Interviewer: The target is a KH type-2 domain-containing protein from Eucalyptus, possibly just one domain of it: MARKVVIDLMTEDNTRKAKARTIATSAATDVISTRYVGERGTMLEVIAERIEADTVVGKIRKEAKLRDAKLISVGDQN

The starting binder is an antibody Fv: VH: QVQLVQSGAEVKKPGASVKVSCKAFGYISEYSIIHWVRQAPGQGLEWVGWILMGNGKTNYAQKFQGRVTMTRDTSISTAYMELSRLRSDDTAVYYCARIAEDSYALAIWGQGTMVTVSS VL: DIQMTQSPSSVSASVGDRVTIACRASESIYSDLNWYQQRPGKAPQLLIYAASSLQSGVPSRFSGSGSGTDFTLTINSLQPEDFATYYCQQVQDNPSTFGGGTKLEIK

Predicted structure:
């Protein structure tokens, strides 16, 4: 069953958002999709067969320099 | 500086298969995503799919599902796209392009490979 | 799938003119839109990413704007080398899709 992870990137900076999305796409196992969601497009949705959400958030904080990025939800994709 | 160099032009008959290569020169990482985009003569750009160089995961446009296979050989930094059961409307220039990590956009393109399918 | 509608399909303009090219998405793509220039016989080249961010090395006469569903590419003070076809691309969702292209012809 696929997993759905939502991460609030806490930024509108398009370059940092793009970096975060690249990190998430590469770090998840068997990525199905990544996309921006939420009212201002600051949340990143990742759907994948396997994903270590805390690891991905940590990589985003460190490598995309998004210290305030935080995990919003983790669940099974319907 | 990354550069993508593609294999040479191909002429094929309907029903055949073609395999196009895309060799990366310069740094390429496990995060690198190679897209394939084609362009029929006089027409626009059409996305075929992508492959993640780190683990070989692929994503194909539905139109090509069942006819396209993307692979890579990390030991020679090369991505491949194979299209089977060719028909005349598969005649196109096939491009590989690398997504840029800072923009999520196709910043580096190969020179293109012309595939002609003629009966 | 997200449909991208690009207009006009072609435009003729003179050197020095301001040209705008429109791209519309069938649903919100936030700012997940890129613009490419393709000169005859050449591979496409990235001009603008994330709707409005100028790629390194691209002349400042190019600018992009918009969010949601409606986007524009503007070329201020058109130059002879701007004769090309321009494509938008959404990268919000799979499959990624391109607009149909706008051919810019210099009068």
């Amino acid at each position: 069953m696929a997993r759905k992870v939502v991460i609030d990137l806490m930024t509108e900076d398009n370059t940092r958002k793009a970096k975060a999305r690249t990190i998430a796409t590469s770090a998840a196992t068997d990525v199905i999709s990544t996309r921006y969601v939420g009212e201002r497009g600051t949340m990143l949705e990742v759907i994948a067969e396997r994903i270590e959400a805390d690891t991905v958030v940590g990589k985003i904080r460190k490598e995309a320099k998004l210290r305030d990025a935080k995990l919003i939800s983790v669940g099974d994709q319907n | 500086q990354v550069q993508l160099v593609q294999s040479g032009a191909e002429v094929k008959k309907p029903g055949a298969s073609v395999k196009v290569s895309c060799k990366a020169f310069g740094y390429i990482s496990e995060y690198s995503i190679i897209h394939w985009v084609r362009q029929a003569p006089g027409q626009g750009l059409e996305w075929v799919g992508w492959i993640l160089m780190g683990n070989g995961k692929t994503n194909y446009a539905q139109k090509f599902q069942g006819r396209v296979t993307m692979t890579r050989d990390t030991s020679i930094s090369t991505a491949y796209m194979e299209l089977s059961r060719l028909r005349s409307d598969d005649t196109a220039v096939y491009y590989c392009a690398r997504i840029a990590e800072d923009s999520y956009a196709l910043a580096i393109w190969g020179q293109g490979t012309m595939v002609t399918v003629s009966s | 799938d997200i449909q991208m509608t690009q207009s006009p399909s072609s435009v003729s303009a003179s050197v020095g003119d301001r040209v705008t090219i429109a791209c519309r998405a069938s649903e919100s793509i936030y700012s997940d839109l890129n613009w490419y220039q393709q000169r005859p016989g050449k591979a496409p080249q990235l001009l603008i990413y994330a709707a409005s961010s100028l790629q390194s090395g691209v002349p400042s006469r190019f600018s992009g704007s918009g969010s949601g569903t409606d986007f524009t590419l503007t070329i201020n003070s058109l130059q002879p080398e701007d004769f090309a076809t321009y494509y938008c691309q959404q990268v919000q969702d799979n499959p990624s899709t391109f607009g149909g292209g706008t051919k810019l012809e210099i009068k």

Where is the site?

Designer: It spans the target's helix from N14 to S26, the strand from I32 to V37, the flanking loops and helical E63. Numbering is sequential along each chain, following no antibody scheme. All structures and outcomes here are computed, and none is measured.

Interviewer: Heavy-chain Y104W makes a better binder than the start. Agree or disagree?

Designer: Agree, it is predicted to bind better and becomes the baseline. In CDR-H3, tyrosine rests against target R21, while tryptophan also reaches T22. The broader ring may outweigh losses elsewhere, including heavy-chain E101's salt bridge to target K19.

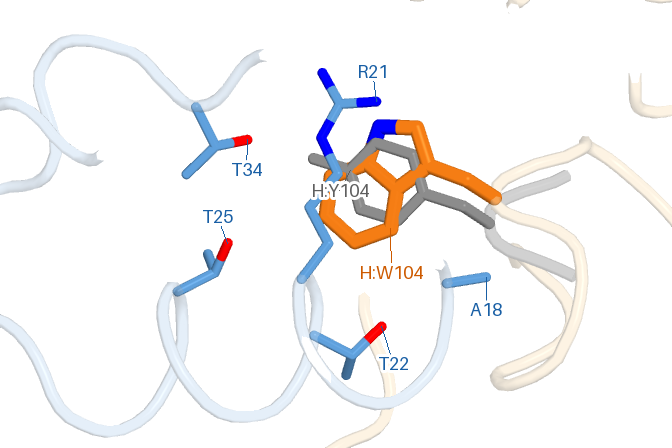
Heavy-chain Y104W, with the old side chain gray, the new one orange, and target residues including R21 and T22 blue. Only one of the repeated predictions is pictured each time, with dashes for its possible hydrogen bonds; the text goes by what most predictions agree on, which may be fewer bonds.

Interviewer: Does heavy-chain L52Y make this a better binder?

Designer: No, a worse one in the predictions. This CDR-H2 leucine sits against target S26, whereas tyrosine only grazes T25 and V31. The rigid ring probably fits poorly, despite new light-chain contacts.

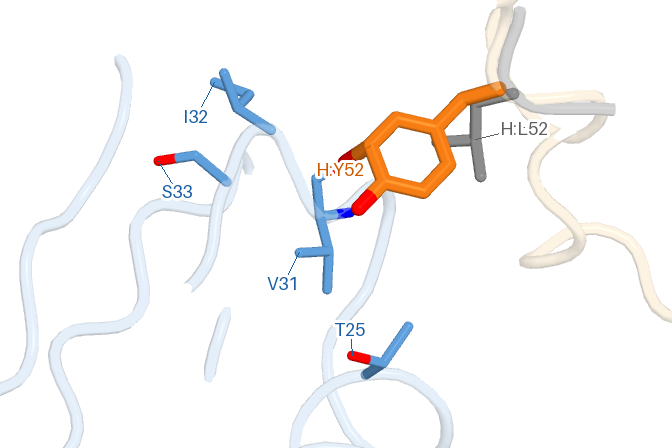
Heavy-chain L52Y near target T25 and V31, with the old binder overlaid on the new pose.

Interviewer: Would you expect heavy-chain I33V to loosen the hold?

Designer: Yes, the modelled hold loosens. Isoleucine in CDR-H1 brushes target T25, and the shorter valine makes no lasting contact. Even that marginal touch may fill useful space.

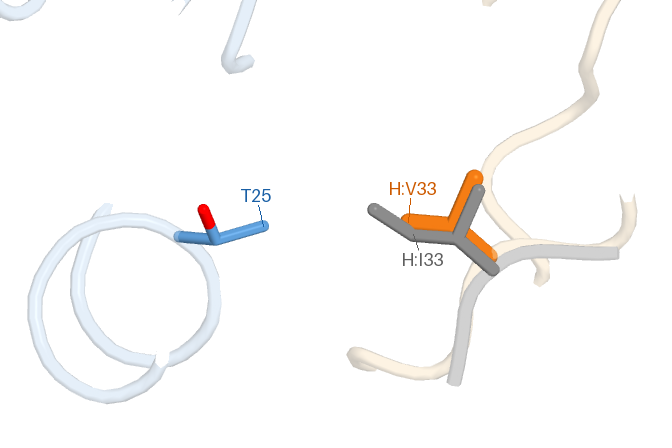
Heavy-chain I33V near target T25, with the old binder overlaid on the new pose.

Interviewer: Which direction does binding move with heavy-chain Y31L?

Designer: Predicted binding stays flat. The CDR-H1 tyrosine lies against target S26 and hydrogen-bonds to E63, while leucine merely skims T22 and S26. The tyrosine's contacts appear dispensable.

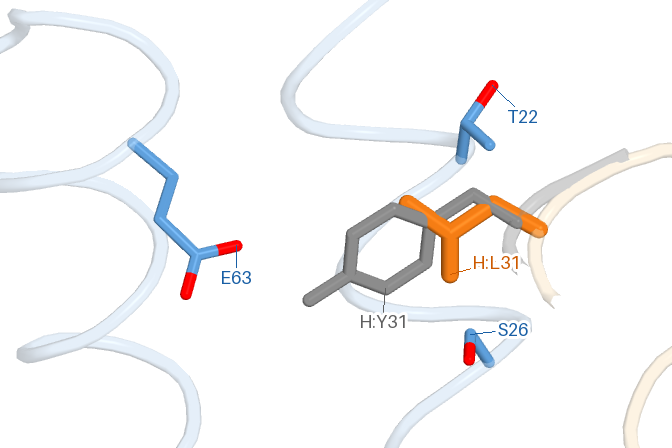
Heavy-chain Y31L with target T22, S26 and E63.

Interviewer: Is heavy-chain K57N bad news for binding?

Designer: No, the prediction is good news, and this design becomes the baseline. The CDR-H2 lysine forms a salt bridge with target D30. Asparagine nestles against D30 and V31 and hydrogen-bonds to V31's backbone, suggesting that a short polar group suits this loop.

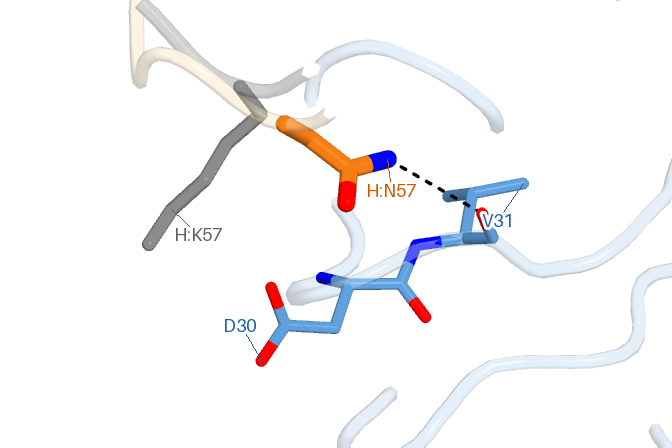
Heavy-chain K57N with target D30 and V31.

Interviewer: What happens if we go with heavy-chain L52K?

Designer: Computed binding is roughly unchanged, so leucine stays. Lysine keeps the contact with target S26, adds T25, and hydrogen-bonds to the backbone of T25 and A28. Its flexible chain seems to fit where tyrosine does not, though taking its charge out of water may offset the gain.

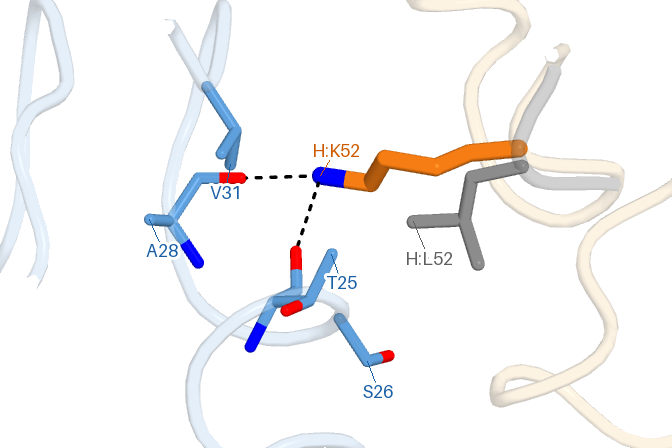
Heavy-chain L52K with target T25, S26 and A28.

Interviewer: Heavy-chain N59Q beats the baseline. Agree or disagree?

Designer: Disagree; it is predicted to bind far worse. Both amides hydrogen-bond from CDR-H2 to target I32's backbone, but the longer glutamine may shift the interface. Although new hydrogen bonds appear, light-chain D32 loses its salt bridge to target R21, and light-chain N94 its bond to target I32.

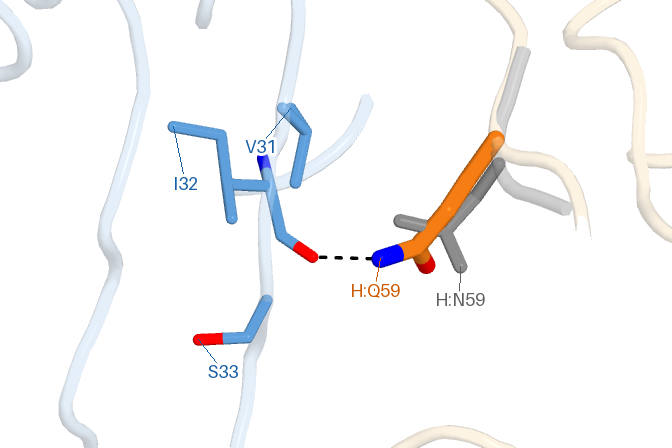
Heavy-chain N59Q with target V31, I32 and S33.

Interviewer: Does light-chain A50H improve the binder?

Designer: No, it is expected to bind about the same. Either residue in CDR-L2 leans on target N14. Heavy-chain N57 gains a bond to target A28's backbone while the salt bridge to target R21 disappears, perhaps an even trade.

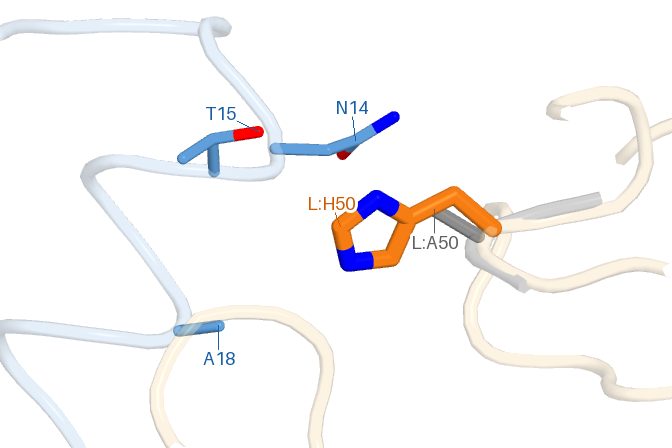
Light-chain A50H with target N14, T15 and A18.

Interviewer: Would light-chain D93P loosen the hold?

Designer: Yes, the predicted hold loosens greatly. The CDR-L3 aspartate pairs with target R35, whereas proline rests on V31, S33 and T34. Proline lacks the charge and may distort the loop, since light-chain Q92 and N94 also lose hydrogen bonds.

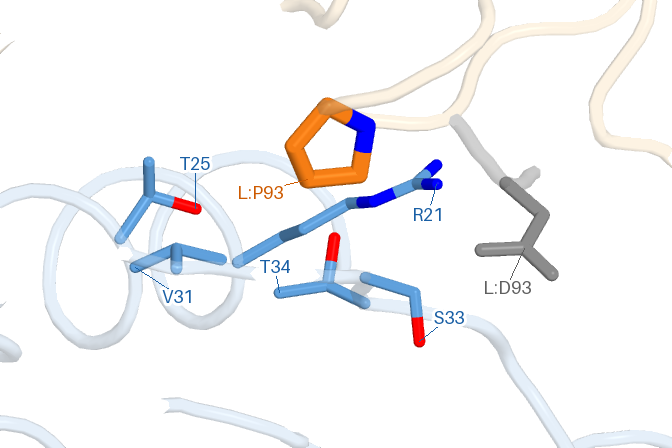
Light-chain D93P near target V31, S33 and T34, with the old binder overlaid on the new pose.

Interviewer: Which way does binding move with heavy-chain W104S?

Designer: Sharply downward, by prediction. In the baseline, tryptophan covers target A18 and R21 and hydrogen-bonds to T22. The serine design cannot be placed reliably, so its contacts are unknown. Tryptophan's lead over both tyrosine and serine suggests that a large ring matters here.

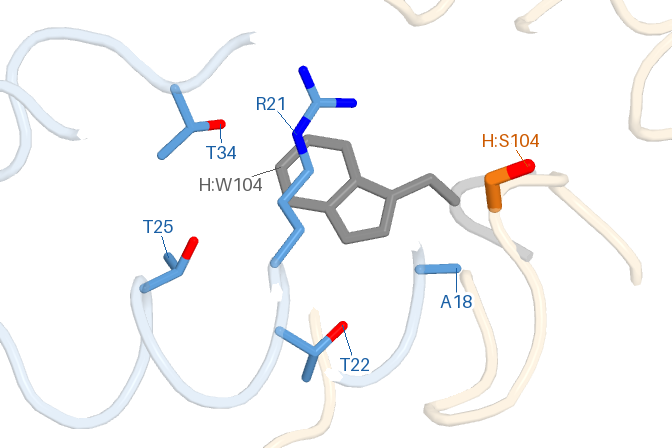
Heavy-chain W104S with target A18, R21 and T22.

Interviewer: Is light-chain Y30D bad news?

Designer: Yes, very bad news for modelled binding. This CDR-L1 tyrosine spreads across target Y36, V37, R40 and G41 and hydrogen-bonds to G38's backbone. Aspartate scarcely reaches Y36, and is probably too small and polar to cover that surface.

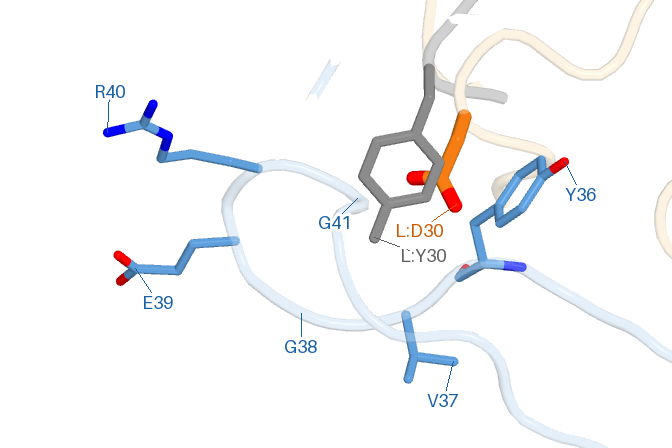
Light-chain Y30D with target Y36 through G41.

Interviewer: What happens with light-chain Q92Y?

Designer: Predicted binding gets much weaker. The CDR-L3 glutamine hydrogen-bonds through its backbone to target R21 and through its side chain to Y36's backbone. Tyrosine trades these for packing and hydrogen bonding with target R35. Its bulk may also unsettle light-chain Y30, which loses contact with target Y36.

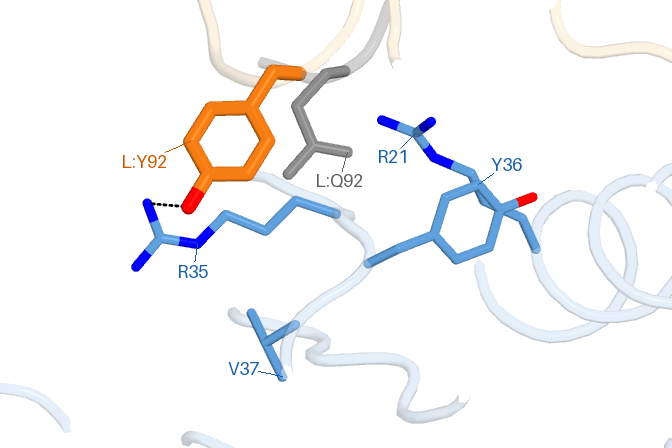
Light-chain Q92Y with target R21, R35 and Y36.

Interviewer: Heavy-chain S103T binds better than the baseline. Agree or disagree?

Designer: Disagree; the predictions are about equal. Both side chains in CDR-H3 only brush target A18, so the added methyl group apparently has little to do.

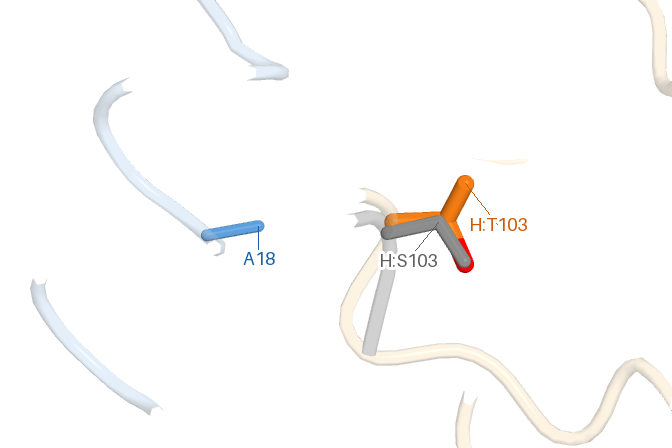
Heavy-chain S103T with target A18.

Interviewer: Does heavy-chain N57D make a better binder?

Designer: No, computed binding is much the same, and asparagine stays. Aspartate exchanges the packing on target D30 and V31, and the bond to V31, for a bond to D30's backbone. The nearby like charge seems tolerated, suggesting that short length and backbone bonding matter more.

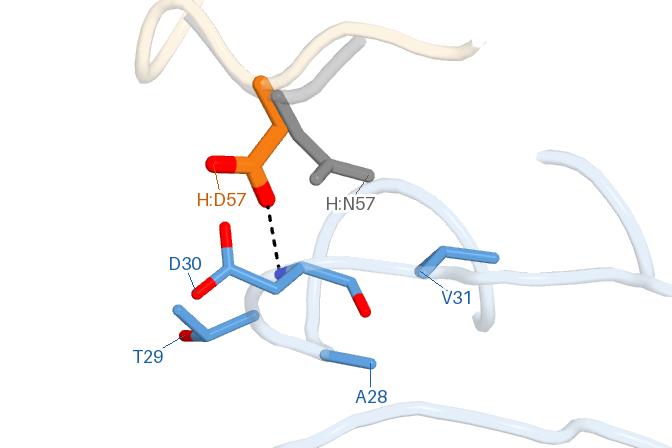
Heavy-chain N57D with target D30 and V31.

Interviewer: Would you expect light-chain D32E to loosen the hold?

Designer: No, the predicted hold tightens, and this substitution joins the baseline. Both acids in CDR-L1 pair with target R21 and lie against Y36. Heavy-chain N55 and N57 gain bonds to the target's backbone, while heavy-chain E101 leaves target T22. Extra reach may let the Fv settle differently, but the local contacts do not explain the gain.

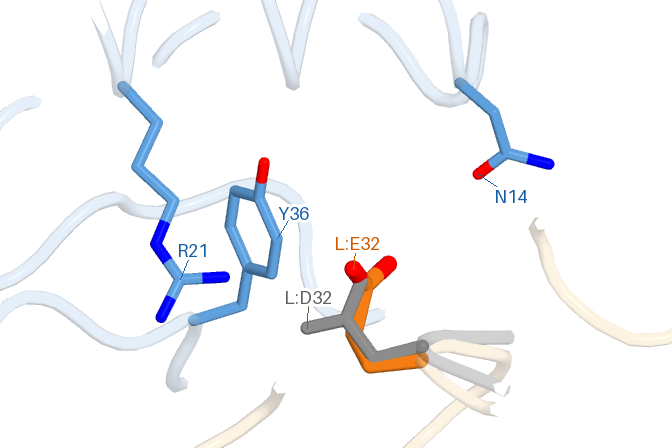
Light-chain D32E with target N14, R21 and Y36.

Interviewer: Which direction does binding take with heavy-chain Y31N?

Designer: It stays level in the predictions. Tyrosine here contacts target T22, I23, S26 and E63. Asparagine simply hydrogen-bonds to S26, while heavy-chain N55 loses its bond there. As with leucine, the ring seems optional.

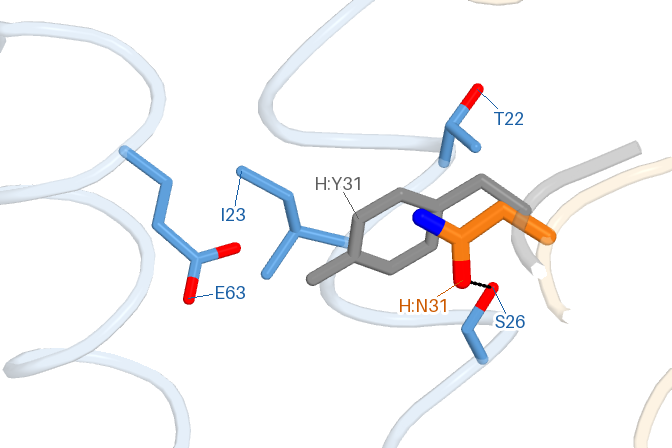
Heavy-chain Y31N with target T22, I23, S26 and E63.

Interviewer: Is light-chain N94Y bad news?

Designer: Neither good nor bad for expected binding. The CDR-L3 asparagine bonds to target I32's backbone, while tyrosine lies along S33 and T34 and bonds to T34. These may be equivalent ways to hold the strand.

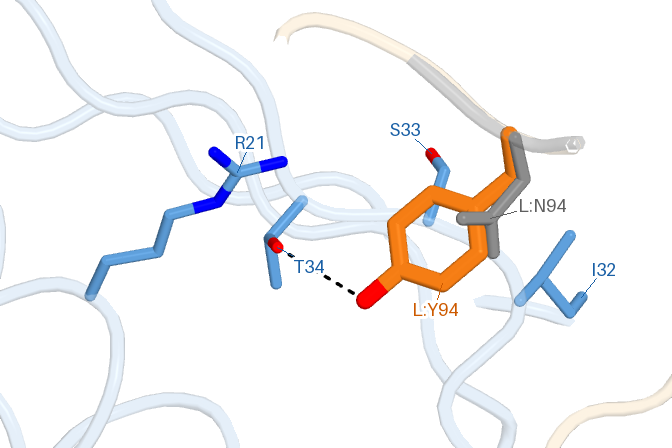
Light-chain N94Y with target I32, S33 and T34.

Interviewer: Which design is best overall?

Designer: The one carrying heavy-chain Y104W and K57N with light-chain D32E. It is predicted to bind far better than the start, with a confidently modelled interface: VH: QVQLVQSGAEVKKPGASVKVSCKAFGYISEYSIIHWVRQAPGQGLEWVGWILMGNGNTNYAQKFQGRVTMTRDTSISTAYMELSRLRSDDTAVYYCARIAEDSWALAIWGQGTMVTVSS VL: DIQMTQSPSSVSASVGDRVTIACRASESIYSELNWYQQRPGKAPQLLIYAASSLQSGVPSRFSGSGSGTDFTLTINSLQPEDFATYYCQQVQDNPSTFGGGTKLEIK

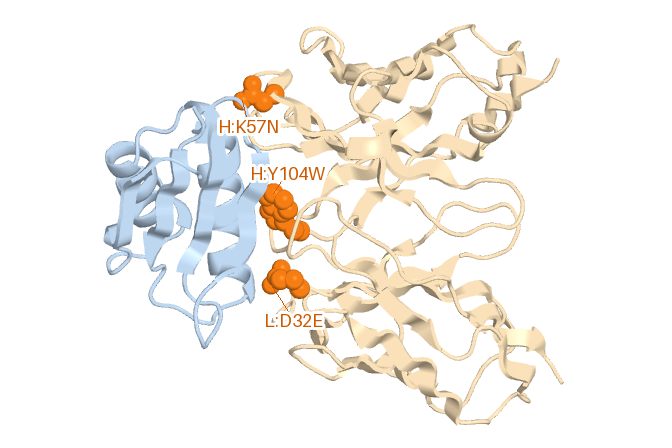
The final complex, with the target pale blue, the binder pale orange and the side chains that differ from the start as orange spheres.

Interviewer: What does this target want from a binder?

Designer: The predictions favor large aromatics at two places: tryptophan at heavy-chain 104 against the target's helix, and tyrosine at light-chain 30 across target Y36 to G41. They favor glutamate at light-chain 32 facing target R21, and short polar residues at heavy-chain 57 and 59 along the target's backbone, with asparagine or aspartate at 57 and asparagine at 59.

They also favor keeping light-chain Q92 and D93, heavy-chain I33, and leucine or lysine at heavy-chain 52. Heavy-chain 31 and 103 and light-chain 50 and 94 tolerate the substitutions tried.

They disfavor shrinking either aromatic or heavy-chain 33, lengthening heavy-chain 59, proline at light-chain 93, and tyrosine at heavy-chain 52 or light-chain 92. New contacts alone do not ensure better predicted binding, especially when others are lost in exchange.